The target is a YcxB-like protein domain-containing protein from Cytobacillus.

Target sequence: MELIASLTYIKVVRKIDWNVQKYEEIESEIKLFDEKIIWSEDEIDIQAVFDISFRESKKKLGTLYLHTNRGVYPFYMKDVPKHFIEQYRNLIKK

Starting antibody Fv, numbered sequentially along each chain: VH: QVQLQESGPGLVKPSQTLSLTCSFSGFPFNLRYLAIGWIRQPSGKGLEWLAHILADDIKGYNPSLKSRLTISKDTSKNQVSLKITSVTAADTAVYFCARVDGLYFSFDSWGQGTLVTVSS VL: DIQMTQSTSSLSASVGDRVTITCRASQSFHVMINWYQQKPGKAVKLLIYWNDELQSGVPSRFSGSGSGTDYTLTISSLQQEDFATYFCQQGFQFPLTFGQGTKLEIK

Backbone model:
Amino acid sequence: MELIASLTYIKVVRKIDWNVQKYEEIESEIKLFDEKIIWSEDEIDIQAVFDISFRESKKKLGTLYLHTNRGVYPFYMKDVPKHFIEQYRNLIKK
Amino acid sequence: QVQLQESGPGLVKPSQTLSLTCSFSGFPFNLRYLAIGWIRQPSGKGLEWLAHILADDIKGYNPSLKSRLTISKDTSKNQVSLKITSVTAADTAVYFCARVDGLYFSFDSWGQGTLVTVSS
Amino acid sequence: DIQMTQSTSSLSASVGDRVTITCRASQSFHVMINWYQQKPGKAVKLLIYWNDELQSGVPSRFSGSGSGTDYTLTISSLQQEDFATYFCQQGFQFPLTFGQGTKLEIK
């Protein structure tokens, strides 16, 4: 299984610190392989992914969406995901 | 022209199996993200998604009814079928089939609906 | 499960009015909301998908907006043919769920 592309995304995690609930932003990665897309502790087969899209946000760079047969997965981007989407598109042309 | 048409029994007795067929035309059912779905509407009430089937035979079921639902397709006939077992009066509704765009899980073309009444 | 709530079951308006129909989600779903129009004796019609995308063949007086948990459908200048029941629906996660509907009536 060969890594083709990778992106950094932001996820919000809930933490309890000194009995105070707060939310923190952490960086994580979404990775494109030849047969799967993998992020955090999750994965999905390329065959289950219908499309990958990007929608800009008013406040931040935007959100990458995986459109899948299991639903839609959003990833808040720090960077424009042009190369990642291009590599996905090249991969599914076969 | 995209068209969908439901056919069903009209009247079904309690405890029997309700069988519905959606006949569709005007589009090729071969894109990975396209599905045919079933939605029902009891009289004077809202819409409830029941099930859908994608072109590659991947299925989704409403978990509240999953044990009673079976969806299948016959691509050579452009038909999708739904069965609901062990019906009760609560299954009385208008049943719609619709084309699903799996990119947004939107129902972008609907049939006219067929009324099914469950009565003894 | 994501519950969709249309708190207004019925709304009265006159031709030419600007009408706003609201929908609230029980949790955020990143704007994966779709809007439908239902008239008696007619097939249900998709108006707006993915929050603010206008379905082909739908008049431009219809628009959608919102974020987080609060979403709206707006009709900028109400026409006679717009009196109908309107439903929101989330397309984010299964089960797919609809709001209860808002009936738009002639004042």

All structures and outcomes described here are computed predictions, and none has been measured.

Is heavy-chain Y33S, which removes a CDR-H1 ring resting against target F50, a neutral change for binding? No, it is predicted to be highly detrimental, and the starting design remains the template, the best design so far on which each mutant is built. The mutant cannot be placed on the target with confidence. Serine is probably too small and polar to cover the phenylalanine.

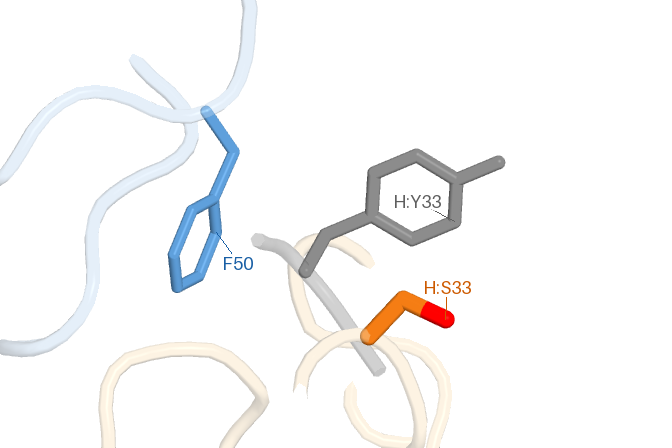
Heavy-chain Y33S overlaid on the template's pose, with the old side chain gray, the new one orange and target F50 blue. In every panel, a dashed line is a polar contact in that particular model; the discussion ignores those that don't recur across predictions.

Is the interaction likely to be reinforced by heavy-chain Y33N, which puts an amide in place of that same ring beside target F50? No, it is expected to be severely undermined, so Y33 stays. Again no reliable binding pose emerges. Asparagine is larger than serine but still polar, which suggests that F50 needs a nonpolar surface to lean on.

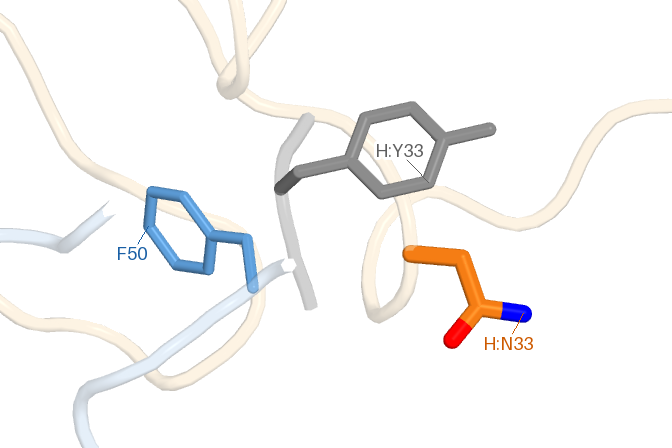
Heavy-chain Y33N overlaid on the template's pose, beside target F50.

Does heavy-chain G102F, at a CDR-H3 glycine that only grazes target F50 and T68, undermine what the template does well? Yes, predicted binding is weaker, and glycine is kept. The new ring lies against target F50 and N69, while heavy-chain F105 reaches target V72 and light-chain H30 reaches target Y76. However, heavy-chain L54 and I58 leave target N69, and the backbone of light-chain W50 loses its hydrogen bond to target R55. The added bulk may make room for itself at the expense of existing contacts.

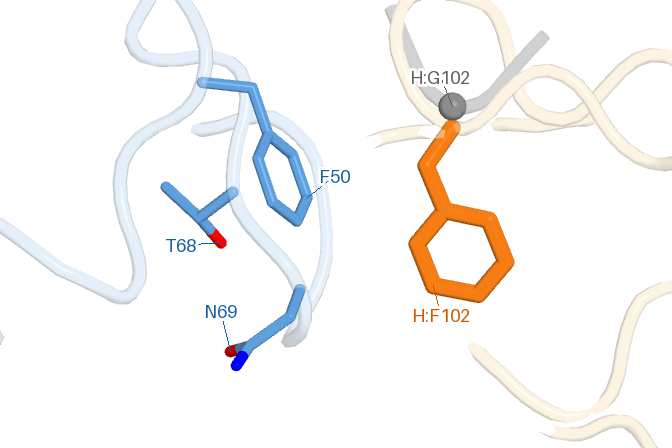
Heavy-chain G102F with target F50, T68 and N69.

In CDR-H3, heavy-chain L103 sits against target F50 and H67, and its backbone hydrogen-bonds to H67. How does L103Q look for binding? Very poor: modelled binding deteriorates sharply, and the template is unchanged. The mutant has no dependable pose. Glutamine is close to leucine in size and offers the same backbone groups, so the likely problem is a polar amide in a place suited to hydrocarbon.

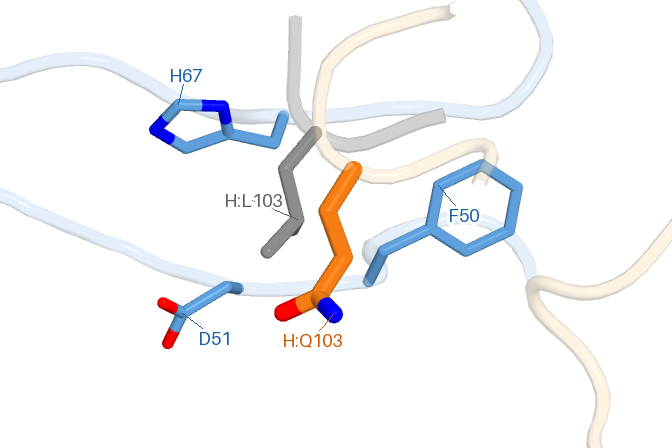
Heavy-chain L103Q with target F50, D51 and H67.

Heavy-chain R32, in CDR-H1, hydrogen-bonds to the backbone of target Q47 and V49 and lies along target F50. What does R32N do to binding? It has little predicted effect and is not carried forward. Asparagine keeps the F50 contact but gives up the hydrogen bonds. Those bonds may add little overall, perhaps because water can satisfy the same backbone groups.

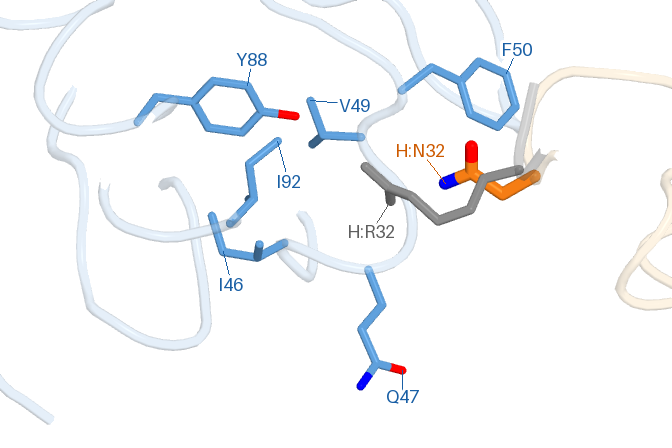
Heavy-chain R32N with target residues including Q47, V49 and F50.

Is heavy-chain R32N+V100I a neutral change, given that it replaces both the arginine touching target Q47, V49 and F50 and a CDR-H3 valine with no lasting target contact? Yes, it is predicted to be about neutral, and neither substitution is adopted. N32 again touches only target F50, and I100 stays out of the interface. Since R32N alone behaves similarly, the extra carbon at position 100 appears to matter little.

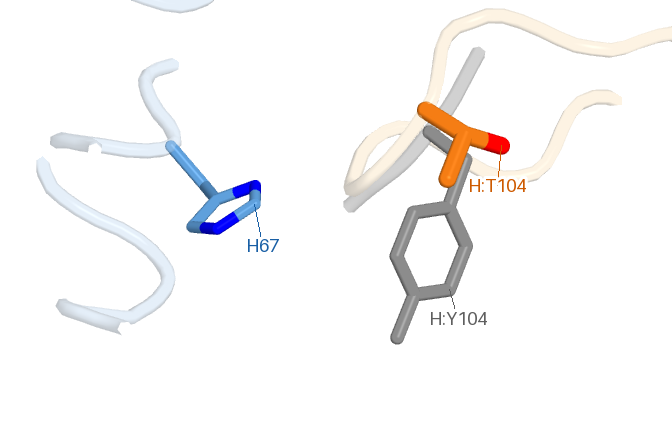
Heavy-chain R32N from the double mutant, with target residues including Q47, V49 and F50.

Is the interaction likely to be reinforced by heavy-chain Y104T, at a CDR-H3 tyrosine that just brushes target H67? No, predicted binding is left much as it is, and so is the template. Threonine makes no steady contact. Heavy-chain F105 gains target V72, and light-chain H30 meets and hydrogen-bonds to target Y76. Meanwhile, light-chain W50 and E53 lose their packing and salt bridge, respectively, with target R55, and light-chain F92 loses its backbone hydrogen bond to target V72. The gains and losses may roughly cancel.

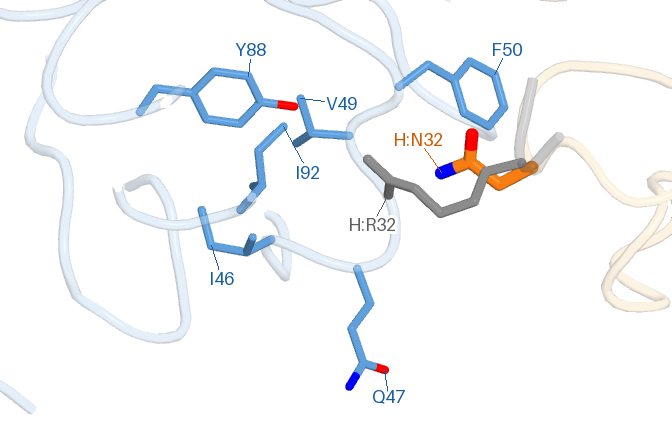
Heavy-chain Y104T beside target H67.

Light-chain F92, in CDR-L3, covers V72 and P74 on a target strand and shares a backbone-to-backbone hydrogen bond with V72. Does F92L undermine what the template does well? No, it builds on it with a large predicted gain, and this mutant becomes the template. Leucine keeps the same contacts, while heavy-chain F105 settles on target V72 and light-chain H30 on target Y76. Those additions also appear in earlier mutants that bring no gain, so contacts alone do not explain the result. A smaller aliphatic side chain may simply fit the valine and proline better.

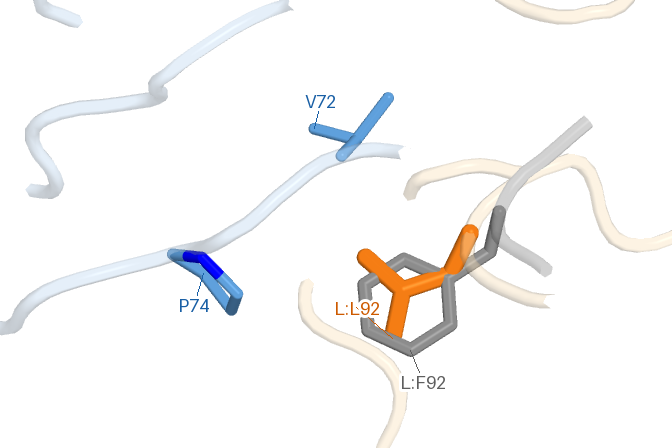
Light-chain F92L with target V72 and P74.

How does heavy-chain I58D look for binding, with an acid replacing a CDR-H2 isoleucine that rests on target N69? Unremarkable: computed binding is about the same, and isoleucine stays. Aspartate only skims N69, and heavy-chain L54 loses its contact there too. Nonpolar packing against this polar loop residue seems to contribute little.

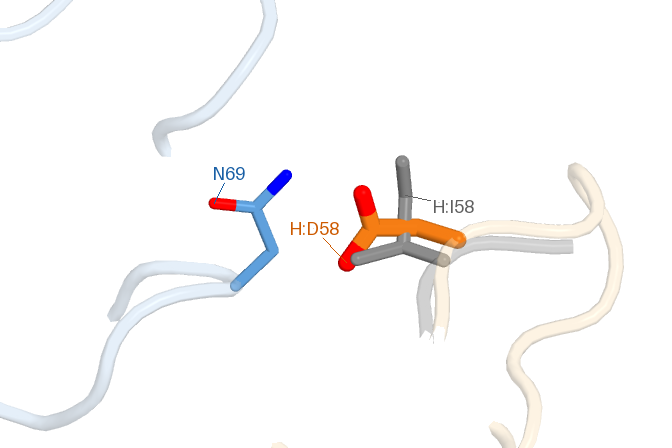
Heavy-chain I58D beside target N69.

Heavy-chain G102 now grazes only target F50, while light-chain W50, in CDR-L2, lies against target R55 and Y65 and hydrogen-bonds to R55 through its backbone. What does heavy-chain G102R + light-chain W50D do to binding? It greatly impairs it in the prediction, and both substitutions are dropped. No trustworthy pose remains. Arginine could crowd the interface, and aspartate lacks tryptophan's broad ring even though its charge complements R55, but this mutant cannot separate the two effects.

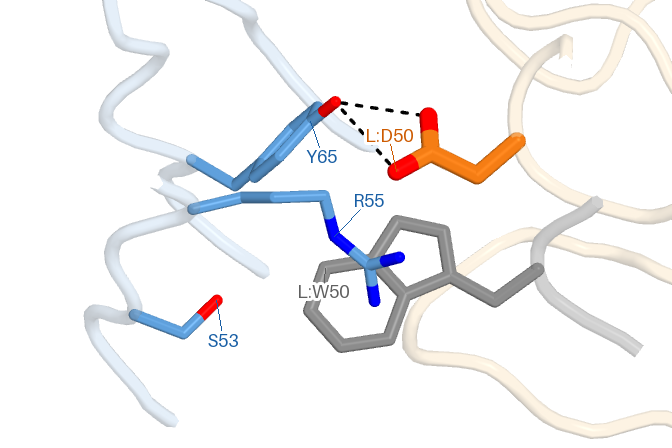
Light-chain W50D from the double mutant, with target S53, R55 and Y65.

Is light-chain F94Y, which adds a hydroxyl to a CDR-L3 ring lying against target R70, a neutral change? No, it is strongly detrimental to predicted binding, so F94 is retained. Tyrosine makes only glancing contact with target N69 and R70. The hydroxyl may lack room or a hydrogen-bonding partner, pushing the ring off the arginine.

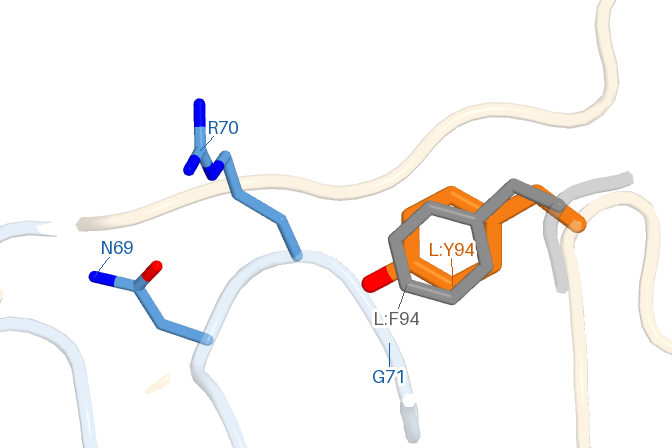
Light-chain F94Y with target N69, R70 and G71.

Is the interaction likely to be reinforced by light-chain V31E, at a CDR-L1 valine that scarcely reaches target R55 and Y65? Yes, it is predicted to be stronger, and E31 joins L92 in the template. Glutamate touches those residues just as lightly, so no new contact accounts for the gain. A plausible reason is longer-range attraction between its negative charge and the positive R55.

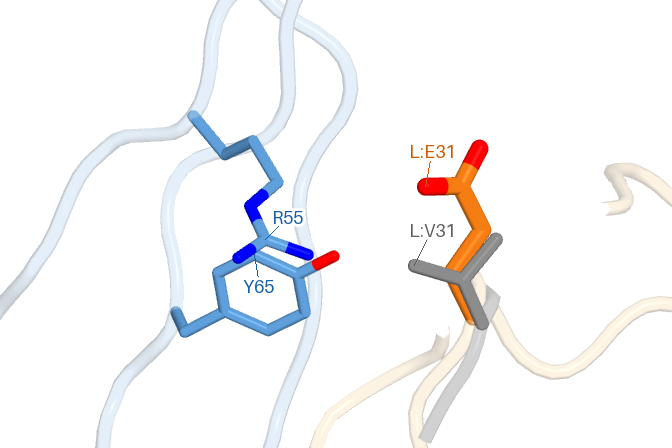
Light-chain V31E with target R55 and Y65.

Does light-chain L92D undermine the template, whose leucine covers target V72 and P74 and pairs with the V72 backbone? Yes, modelled binding falls steeply, and leucine stays. Aspartate retains only a faint touch on V72, without the hydrogen bond. Heavy-chain F105 also leaves target V72, and heavy-chain I58 leaves target N69. Burying a charge against this nonpolar patch is probably costly, whereas both phenylalanine and leucine can lie on it.

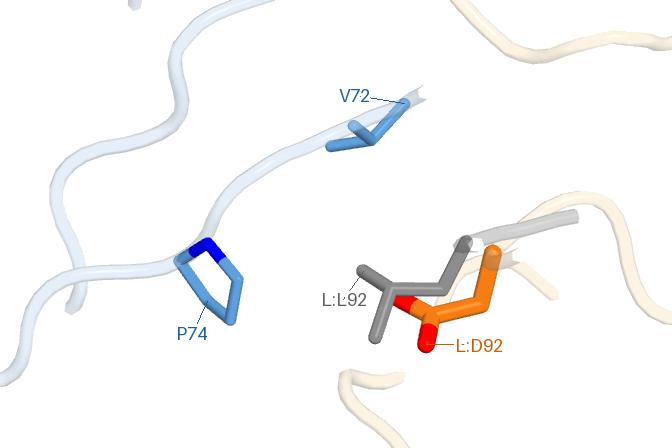
Light-chain L92D with target V72 and P74.

Heavy-chain F105, in CDR-H3, rests on target G71 and V72, while light-chain F29, in CDR-L1, has no persistent target contact. How does heavy-chain F105W + light-chain F29I look for binding? Promising: predicted binding improves, and both substitutions enter the template. Tryptophan lies against target N69 and hydrogen-bonds to the backbone of target T68, presumably through the ring NH that phenylalanine lacks. I29 remains off the target, but nearby light-chain E31 now forms a salt bridge with target R55, and heavy-chain I58 loosens from target N69. Either new polar interaction could help, and neither substitution can be credited alone.

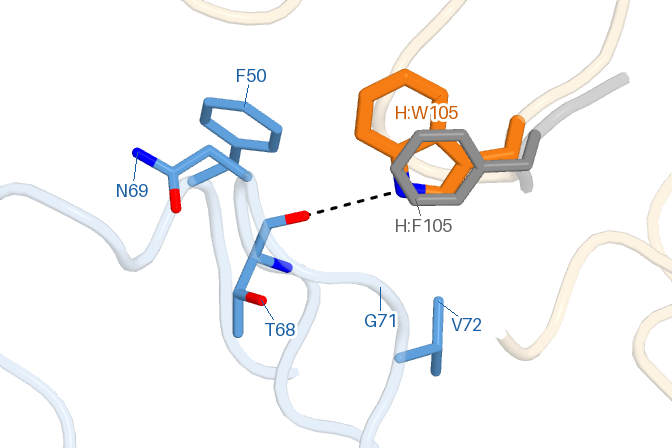
Heavy-chain F105W from the double mutant, with target F50, T68, N69, G71 and V72.

What does light-chain G91M, at a CDR-L3 glycine in marginal contact with target V72, do to binding? It is predicted to impair it, and the template keeps glycine. Methionine still only brushes V72, while neighbouring light-chain L92 loses both its packing and its backbone hydrogen bond there, and heavy-chain W105 loses its bond to target T68. New contacts form between heavy-chain I58 and target N69, heavy-chain W105 and target G71, and light-chain M32 and target P74, but evidently do not compensate. The long side chain may lever the loop away from the target strand.

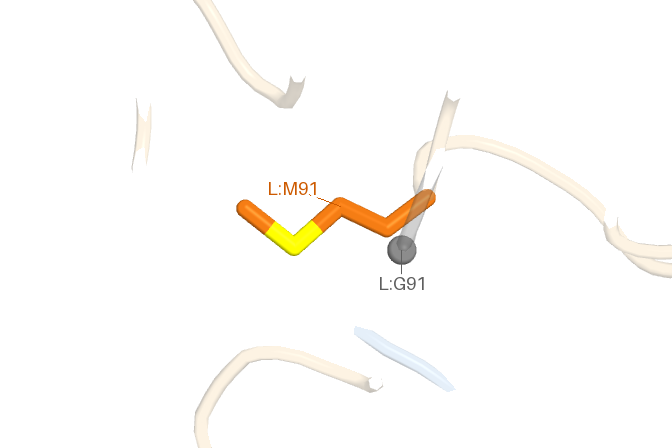
Light-chain G91M, with no target residue near enough to be drawn.

Is light-chain E31D, which shortens the acid now salt-bridged to target R55, a neutral change? Yes, it is essentially neutral in the prediction, and E31 remains. Aspartate forms the same salt bridge, suggesting that charge matters more here than exact reach.

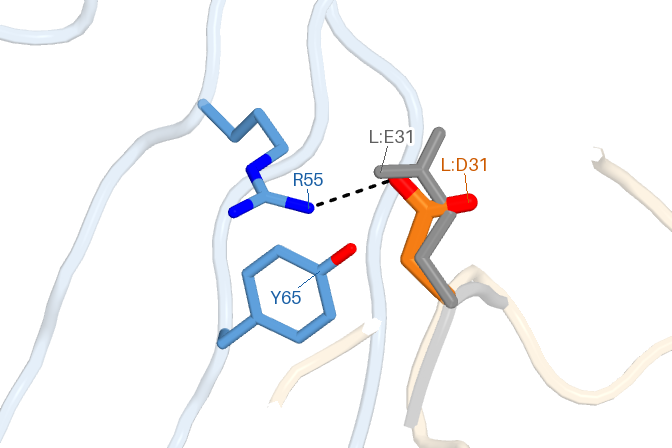
Light-chain E31D with target R55 and Y65.

Is the interaction likely to be reinforced by heavy-chain Y33I, which trades the ring on target F50 for a branched hydrocarbon? No, it is expected to stay about as it is, and the template keeps tyrosine. Isoleucine still rests on F50, although heavy-chain L103 loses its own contact with that residue. Set beside the serine and asparagine mutants of the starting design, this suggests that position 33 needs nonpolar bulk but not necessarily a ring.

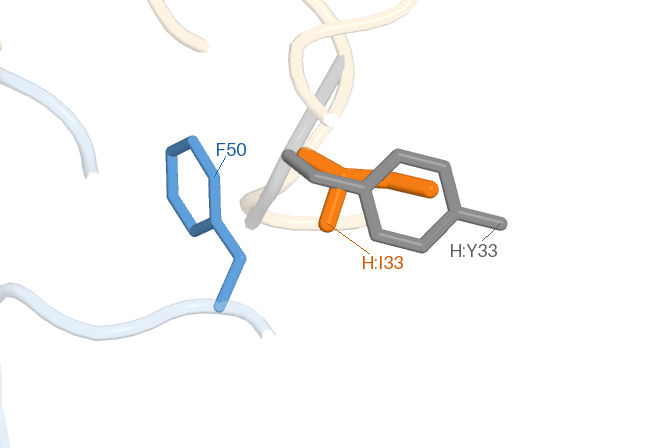
Heavy-chain Y33I beside target F50.

Does heavy-chain I58V, trimming an isoleucine that by now only skims target N69, undermine the template? No, its predicted binding keeps pace, and the template stands. Valine sits more closely against N69 without an evident benefit. As with aspartate at this position, the closeness of that contact seems to matter little.

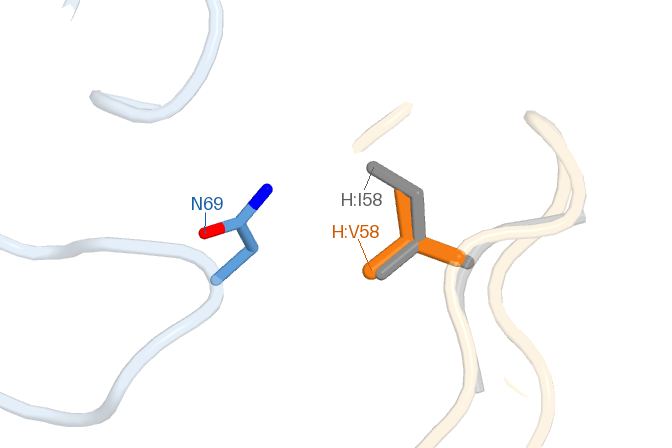
Heavy-chain I58V beside target N69.

The best design overall carries heavy-chain F105W and light-chain F29I+V31E+F92L. It is predicted to bind far better than the starting design, and its interface is modelled with confidence.

Final sequence: VH: QVQLQESGPGLVKPSQTLSLTCSFSGFPFNLRYLAIGWIRQPSGKGLEWLAHILADDIKGYNPSLKSRLTISKDTSKNQVSLKITSVTAADTAVYFCARVDGLYWSFDSWGQGTLVTVSS VL: DIQMTQSTSSLSASVGDRVTITCRASQSIHEMINWYQQKPGKAVKLLIYWNDELQSGVPSRFSGSGSGTDYTLTISSLQQEDFATYFCQQGLQFPLTFGQGTKLEIK

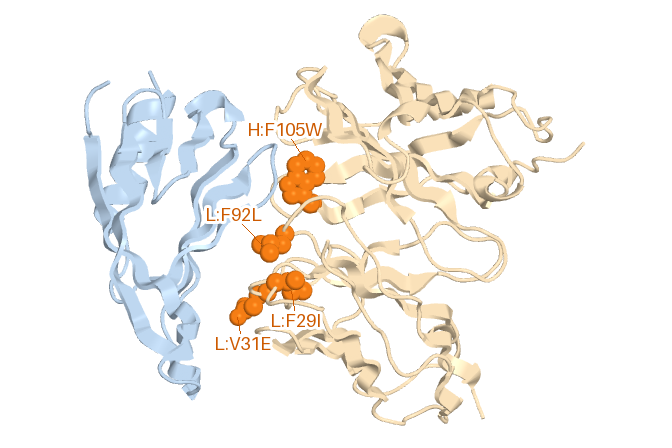
The whole final complex, with the target pale blue, the binder pale orange and the side chains that differ from the start as orange spheres.

The predictions favor a binder that covers the target's nonpolar patches with well-fitting side chains. Around target F50 and H67, that means tyrosine or isoleucine at heavy-chain 33 and leucine at heavy-chain 103. On target V72 and P74, it means leucine rather than phenylalanine at light-chain 92, with the backbone hydrogen bond intact. Against target R70, it means phenylalanine at light-chain 94.

Near target R55, they favor an acid of either length at light-chain 31, alongside the salt bridges from light-chain D52 and E53. Tryptophan appears to suit light-chain 50, against target R55 and Y65, and heavy-chain 105, against target T68 and N69, though the evidence for each comes from a double mutant. Heavy-chain 32, 58, 100 and 104 tolerate the substitutions tried. The predictions argue against small polar residues at heavy-chain 33, glutamine at heavy-chain 103, an acid at light-chain 92, an added hydroxyl at light-chain 94, and bulky replacements for the glycines at heavy-chain 102 and light-chain 91.